# Reading a minibinder interface on QueH

A tyrosine on a helix of the epoxyqueuosine reductase QueH, from the Terrabacteria group, marks the site studied here, with nonpolar neighbours and a lysine-rich loop close by. All structures and binding effects below are model predictions, and experiments might show something different.

Target sequence: MGIPFEQRNFQKELDKKIAGFQKDGIVPTLLLHSCCAPCSSHCIEYLSDYFHITVFYYNPNISVEEEYRKRVEEQKRFISEFPAKYKVSFIEGDYDTKEFYDIAKGYEQCREGGERCFRCYELRLRKTCKTAKAGGFDYFTTTLTISPLKNSVKLNEIGLKLSEEYDMPYLLSDFKKKEGYKRSIELSHEYNLYRQNYCGCVYSR

Starting minibinder, 81 residues: MSLLEKVLANAGKPEKVRALYEPYTPEEAIEIAEKLVGEVKKLIDEVPESDRDPDKLQLLFIALNRQEDIVDEYEDVIEAQ

Here is the predicted structure of the unmutated complex.
């Protein structure tokens, strides 16, 4: 039955896809874009039972380099401390804030969660998609659907568009579902992760 | 206590929230859970920017996400019939 895209349960669809991998006895490779250690914590806990994960840290939107470096080190620390079933690897993408300012030009006055943020999502997801294709990964996805404040439908639309453009499979997600948001908070406390109160963008204050 | 108040007071205890639905048919539970989704969204929208405490908002987001999950769960029950 055709369910409107906005009403689909992406988490249930992901669970079904994972069940298929398990039935076929395969463990796919996944390039997982991460915005920060707290956001990715549940995602890694959930996905690392089923995928060979490489976390891809590409966030040129974080305007202050000291904040960027702090977040990278926290991500690496969580990966090293978390007892994953399949070892989780880490790749740092380029820290080139010009890439962010280029796509934000003309959108500086947009409200948080509006068109500037959609362009930022696309920037980060496009780099992830291209990196996953070049590296021969089976799938790419993003941790961004963990946030109740972010538009998971829009994120999945962007992911699917990029998947078609680059012929690179995208893993639909809605990581906040099934207590995932709550779990990310619990893991952040358990591992004493650095928690941020903004995305890192100069325009998000 | 209203049902909304019970859901919010038990944000940290998902099994207690789900137990609140035990007296209802699946169709009734969906209707109630969807109404609660709307009510929690309204509470989130009504929080003044000056009073936005991330920890208090986290509890509202937990409650919201759970009511959305409960809708999905009861929809699955009906579909399986």

That tyrosine is the target's Tyr181. The binder meets it with Phe61 and Ile62 from its fourth helix, which also runs past the target loop containing Lys176, Lys177, Lys178 and Glu179. Each design below mutates the reference, meaning the best binder so far, and is compared with it.

## 1. Pro48Met

What does Pro48Met do in the binder's third helix? It is predicted to be beneficial and becomes the reference. Proline had no lasting contact with the target, while methionine grazes target Leu149. Elsewhere, binder Arg18 and Asp55 lose their salt bridges to target Glu179 and Arg195, so the contacts hardly explain the gain. Methionine may simply suit a helix better.

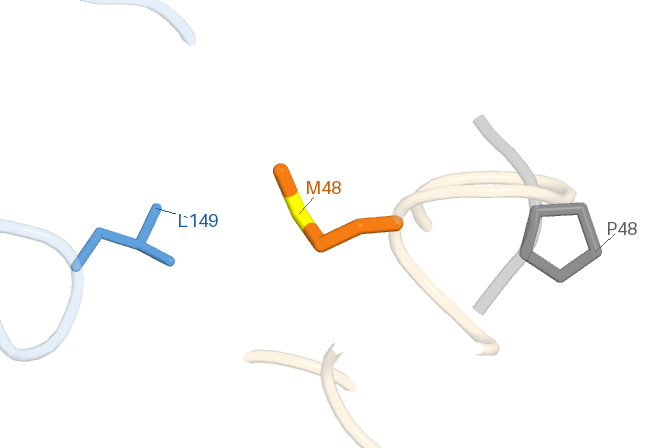
Pro48Met near target Leu149, with the old binder laid onto the new pose, the old side chain gray, the new one orange and the target blue. Each close-up shows one of several predicted models, with close polar atoms joined by dashes; only those that persist from model to model count as bonds in the text.

## 2. Asn65His

How does Asn65His fare in the fourth helix? It comes out far behind in the prediction. Asparagine lightly touched target Pro148, Lys176 and Tyr181. The histidine variant cannot be placed reliably, leaving no new contacts to explain the result.

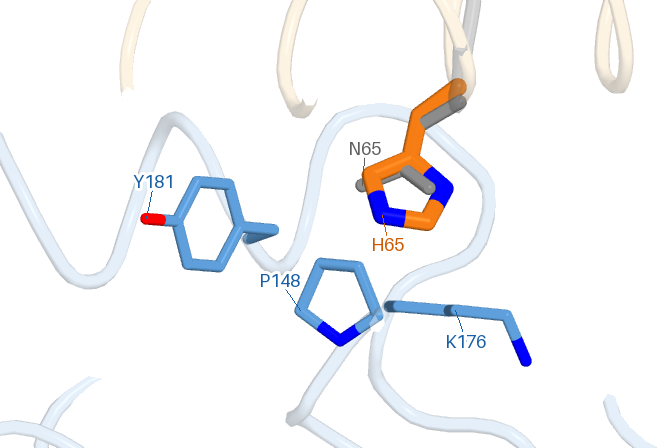
Asn65His laid onto the earlier pose, with target Pro148, Lys176 and Tyr181.

## 3. Met48Leu and Asp69Lys

What follows from pairing Met48Leu with Asp69Lys? The pair is predicted to be strongly deleterious. Leucine keeps the faint contact with target Leu149. Binder Asp69, in the fourth helix, hydrogen-bonded to the backbone of target Lys178 and Glu179, whereas lysine only rests against Glu179. Binder Pro14 and Glu79 also lose their contacts with target Glu179 and Lys12. The missing backbone bonds are a plausible cause, though neither mutation is tested alone.

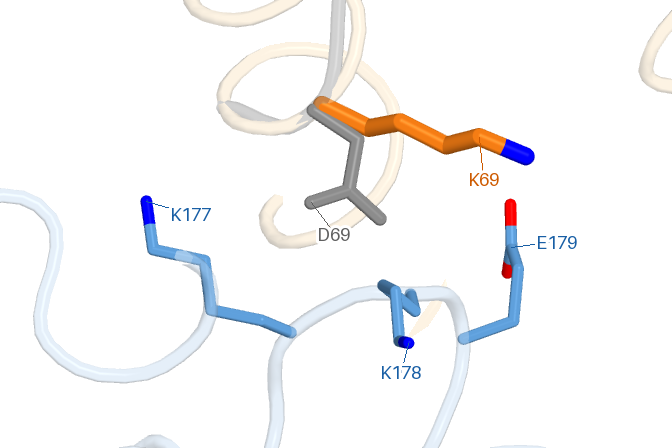
Asp69Lys beside target Lys177, Lys178 and Glu179.

## 4. Asn65Glu

Does Asn65Glu, an acid near the target's lysines, help or hurt? The prediction puts it far behind. Light contacts with target Pro148, Lys176 and Tyr181 give way to equally light ones with Lys176, Lys177 and Lys178, none a salt bridge. Binder Met48 settles against target Leu149 and binder Glu49 pairs with target Arg111, to no avail. A charge may be poorly suited beside the proline and tyrosine rings.

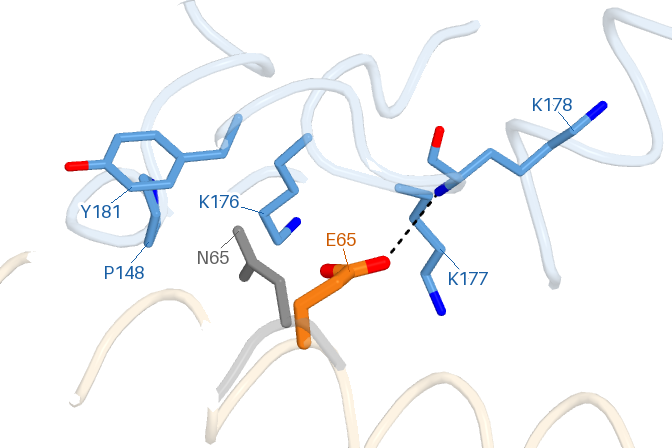
Asn65Glu with target Pro148, Lys176, Lys177, Lys178 and Tyr181.

## 5. Asp69Leu

What happens when Asp69Leu replaces an acid with a nonpolar side chain? The predicted effect is strongly deleterious. No dependable binding pose emerges. A leucine side chain cannot hydrogen-bond to the backbone of target Lys178 and Glu179, which probably outweighs any relief from having two acids close together.

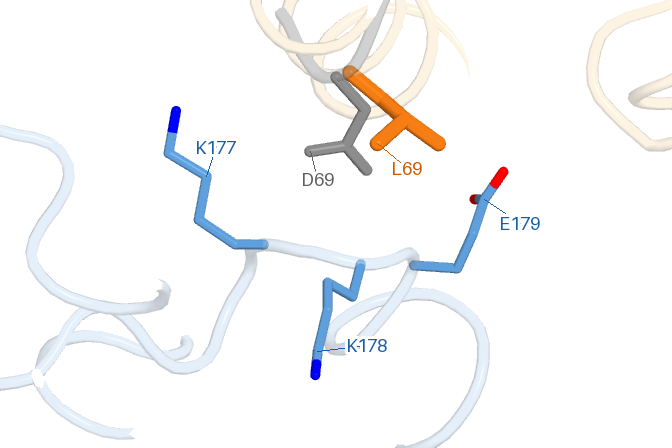
Asp69Leu with target Lys177, Lys178 and Glu179.

## 6. Ile62Leu

How much does an exchange of isomers, Ile62Leu, matter? This design falls far behind in the prediction. Isoleucine lay against target Tyr181 and Lys182, and leucine keeps both and adds Ile185. Other contacts appear too, including binder Leu64 against target Pro148. However, binder Asp69 and Asp72 lose their hydrogen bonds to the target's Lys178 backbone and Asn9, suggesting that the altered branching shifts the helix.

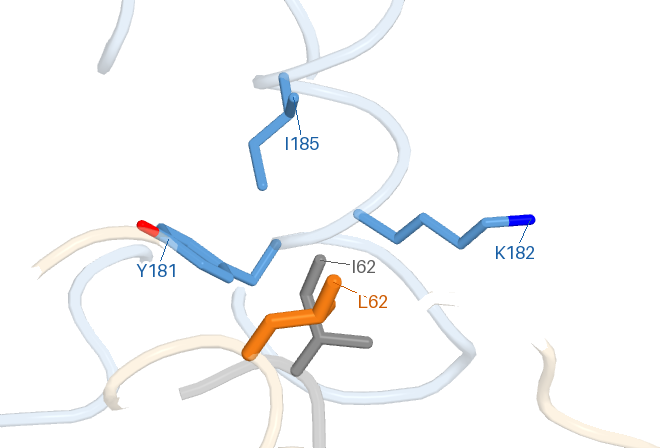
Ile62Leu against target Tyr181, Lys182 and Ile185.

## 7. Gln58Glu and Phe61Val

What do Gln58Glu and Phe61Val do together in the fourth helix? They are predicted to be highly deleterious. Glutamate retains glutamine's contact with target Ile185 and adds a salt bridge to Arg195. Valine still meets target Pro148 and Tyr181 but misses Leu149, which phenylalanine reached. Reduced nonpolar coverage may be the cost, although the two effects cannot be separated.

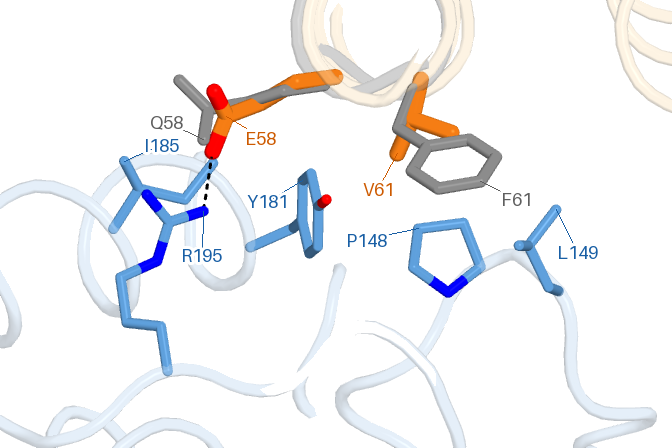
Phe61Val and Gln58Glu with target Pro148, Leu149, Tyr181, Ile185 and Arg195.

## 8. Gln58Tyr

Where does Gln58Tyr place the design? Far behind the reference, according to the prediction. Tyrosine keeps the contact with target Ile185 and adds Tyr181, while binder Arg52 ends up near the like-charged target Arg205. That repulsion or the ring's bulk could contribute, but the contacts give no clear answer.

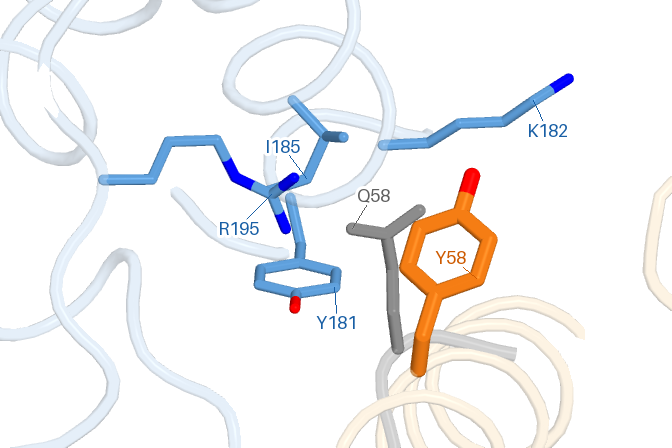
Gln58Tyr among target Tyr181, Lys182, Ile185 and Arg195.

## 9. Asn65Trp

What comes of introducing the largest side chain with Asn65Trp? It is predicted to be deleterious. The binder adopts a different pose, in which tryptophan lies against target Phe56, Gly93 and Lys127 and hydrogen-bonds to Thr131. The double ring may be too large for asparagine's former place by target Pro148 and Tyr181.

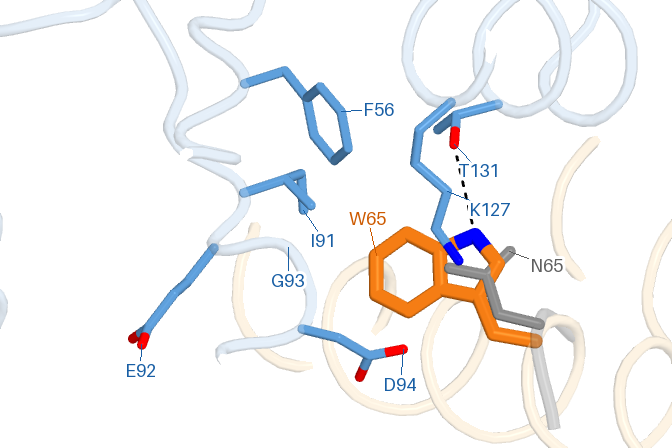
Asn65Trp with the old binder laid onto the new pose, near target Phe56, Gly93, Lys127 and Thr131.

## 10. Asp72Met

How does Asp72Met, farther along the fourth helix, compare? It trails by a wide margin in the prediction. Aspartate made a hydrogen bond to target Asn9 and a salt bridge to target Lys177. Methionine touches both but supplies neither bond, and a new bridge from binder Glu68 to that lysine apparently does not compensate.

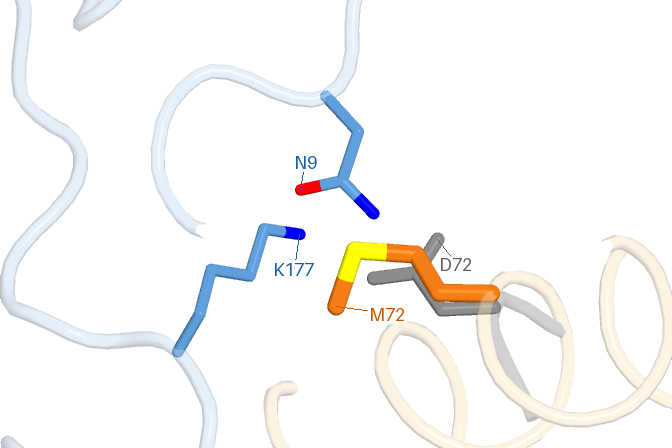
Asp72Met beside target Asn9 and Lys177.

## 11. Pro14Ser

What is the effect of Pro14Ser in the second helix? It comes out ahead in the prediction and joins Met48 in the reference. Proline pressed against target Glu179, which serine only brushes here, and binder Arg66 now lies near the like-charged target Lys182. These contacts do not account for the gain, which may come from freeing the helix backbone of proline.

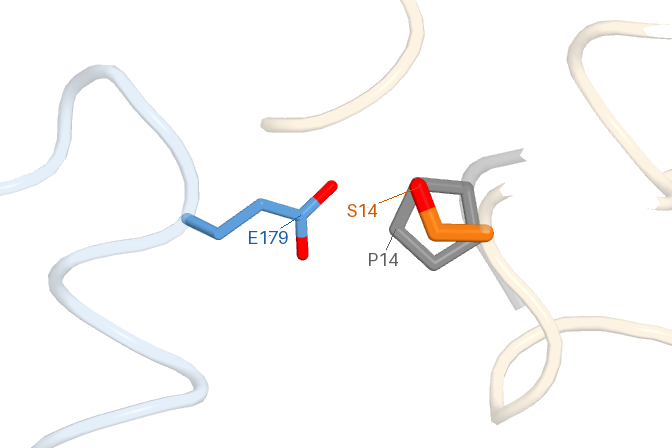
Pro14Ser next to target Glu179.

## 12. Glu31Ala and Asn65Phe

How do Glu31Ala and Asn65Phe fare as a pair? They are predicted to be beneficial, and both are carried forward. Position 31, in the third helix, has no persistent target contact before or after. Asn65 lay against target Lys176, whereas phenylalanine also covers Pro148 and Tyr181, and binder Ile62 now reaches target Ile185. A nonpolar ring of this size plausibly fits where histidine, glutamate and tryptophan do not, but a contribution from Ala31 cannot be excluded.

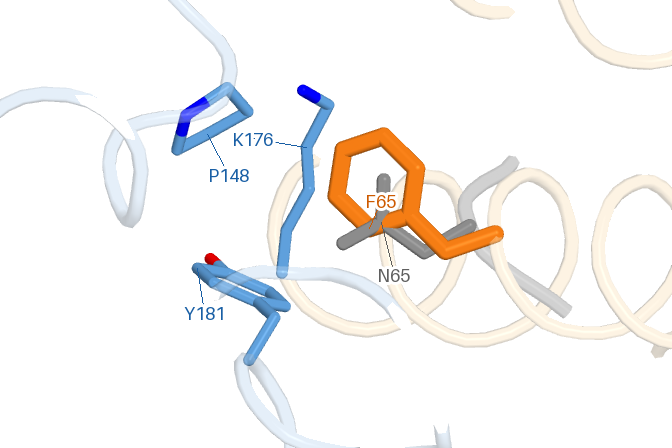
Asn65Phe with target Pro148, Lys176 and Tyr181.

## 13. Gln58Leu

What does Gln58Leu do beside the target's nonpolar Ile185? It is predicted to be strongly deleterious. In the current reference, glutamine both touches that isoleucine and hydrogen-bonds to target Arg195. The leucine variant finds no convincing pose, so the loss of that polar bond is only a possible explanation.

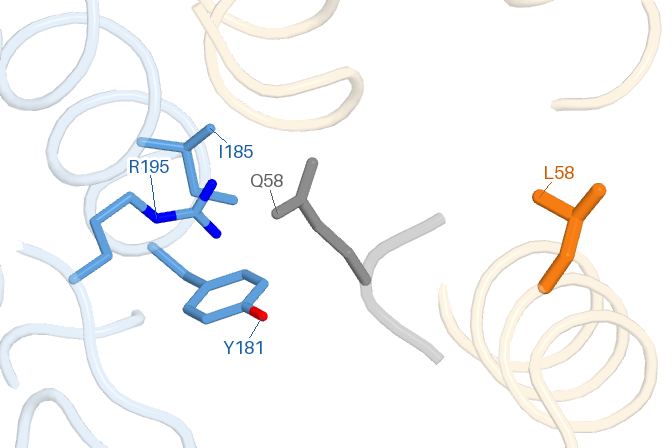
Gln58Leu laid onto the earlier pose, with target Tyr181, Ile185 and Arg195.

## 14. Ile62Thr and Asp72Ile

What results from combining Ile62Thr with Asp72Ile? The design lands far behind in the prediction. Threonine keeps target Lys182 but loses Tyr181 and Ile185. Isoleucine at 72 trades the bonds to target Asn9 and Lys177 for glancing contacts with them and Lys12, while binder Glu68 pairs with Lys177. Either mutation could be responsible, or both.

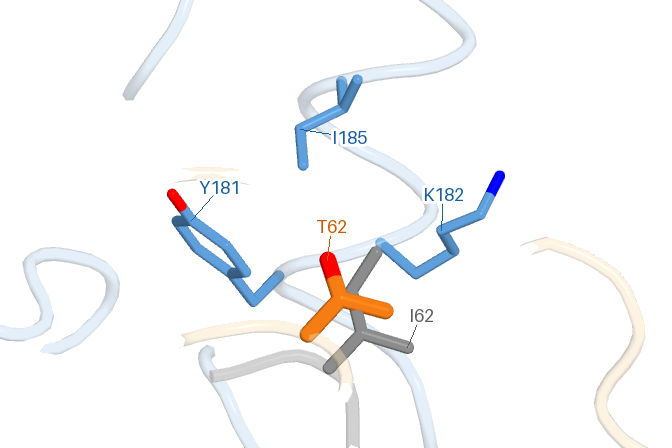
Ile62Thr with target Tyr181, Lys182 and Ile185.

## 15. Ser14Arg

How does a positive charge from Ser14Arg affect the design? It is predicted to be neutral, and the reference keeps serine. Here serine hydrogen-bonds to target Glu179, while arginine lies against that residue without forming a salt bridge. One modest contact seems to replace another.

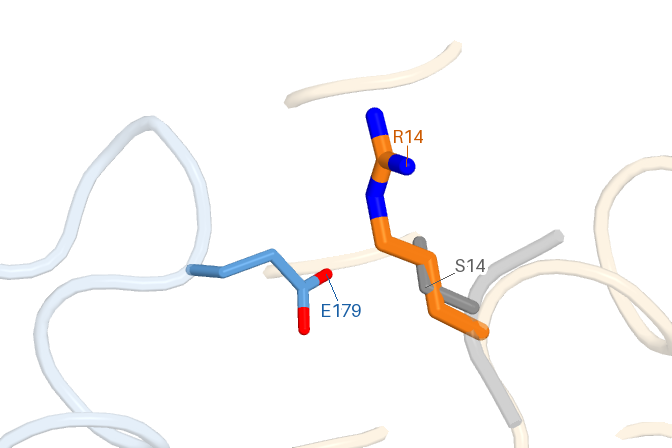
Ser14Arg beside target Glu179.

## 16. Asp69Asn

What if Asp69Asn keeps the shape but removes the charge? The prediction rates it strongly deleterious. Asparagine preserves the hydrogen bond to the backbone of target Lys178, but loses the one to Glu179 and the contact with Lys177. Taken with the lysine and leucine variants, this suggests that the loop prefers a carboxylate, whose oxygens can both accept hydrogen bonds.

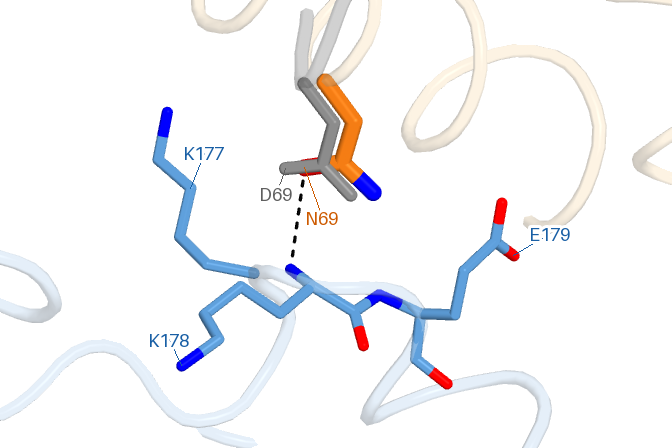
Asp69Asn with target Lys177, Lys178 and Glu179.

## 17. Lys35Tyr

Where does Lys35Tyr, in the third helix, leave the design? It comes out about level in the prediction and is not kept. Neither side chain holds a contact with the target, which probably explains the indifference.

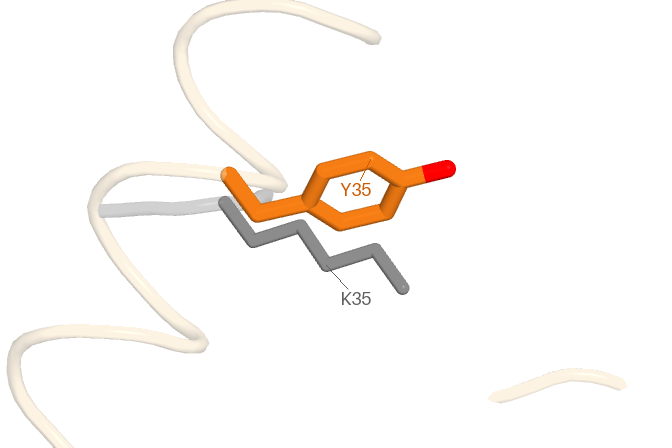
Lys35Tyr, with no target residue close enough to be drawn.

## What this target wants from a binder

Design 12 is the best overall, carrying Pro14Ser, Glu31Ala, Pro48Met and Asn65Phe. It comes out far ahead of the start in the prediction, and its interface is modelled with confidence.

Final sequence: MSLLEKVLANAGKSEKVRALYEPYTPEEAIAIAEKLVGEVKKLIDEVMESDRDPDKLQLLFIALFRQEDIVDEYEDVIEAQ

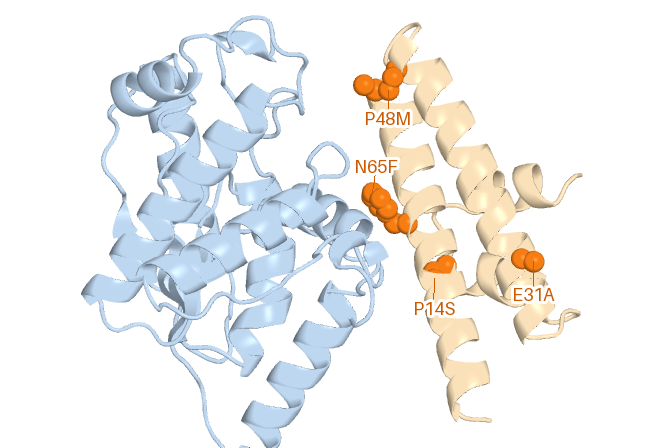
The whole final complex, with the target pale blue, the binder pale orange and the side chains that differ from the start as orange spheres.

The predictions favor a binder helix with a nonpolar patch followed by acids. In the patch, binder Phe61, Ile62 and Phe65 gather around target Tyr181 and extend to Pro148, Leu149 and Ile185. Shape appears to matter as much as hydrophobicity, since even leucine is a poor substitute at 62. At the edge, glutamine is preferred at 58, where it meets both Ile185 and Arg195 of the target.

Among the acids, binder Asp69 holds the backbone of target Lys178 and Glu179, and binder Asp72 engages target Asn9 and Lys177. Salt bridges from binder Asp76 to target Lys12, and from binder Arg18 and Arg66 to target Glu179, are modelled but untested by mutation. In the neighbouring helices, serine or arginine at 14 and methionine at 48 are favored over proline.

The predictions argue against replacing the aspartates at 69 and 72, placing leucine or tyrosine at 58, or putting histidine, glutamate or tryptophan at 65. Smaller side chains at 61 and 62 also look unfavorable, though that evidence comes only from paired mutations.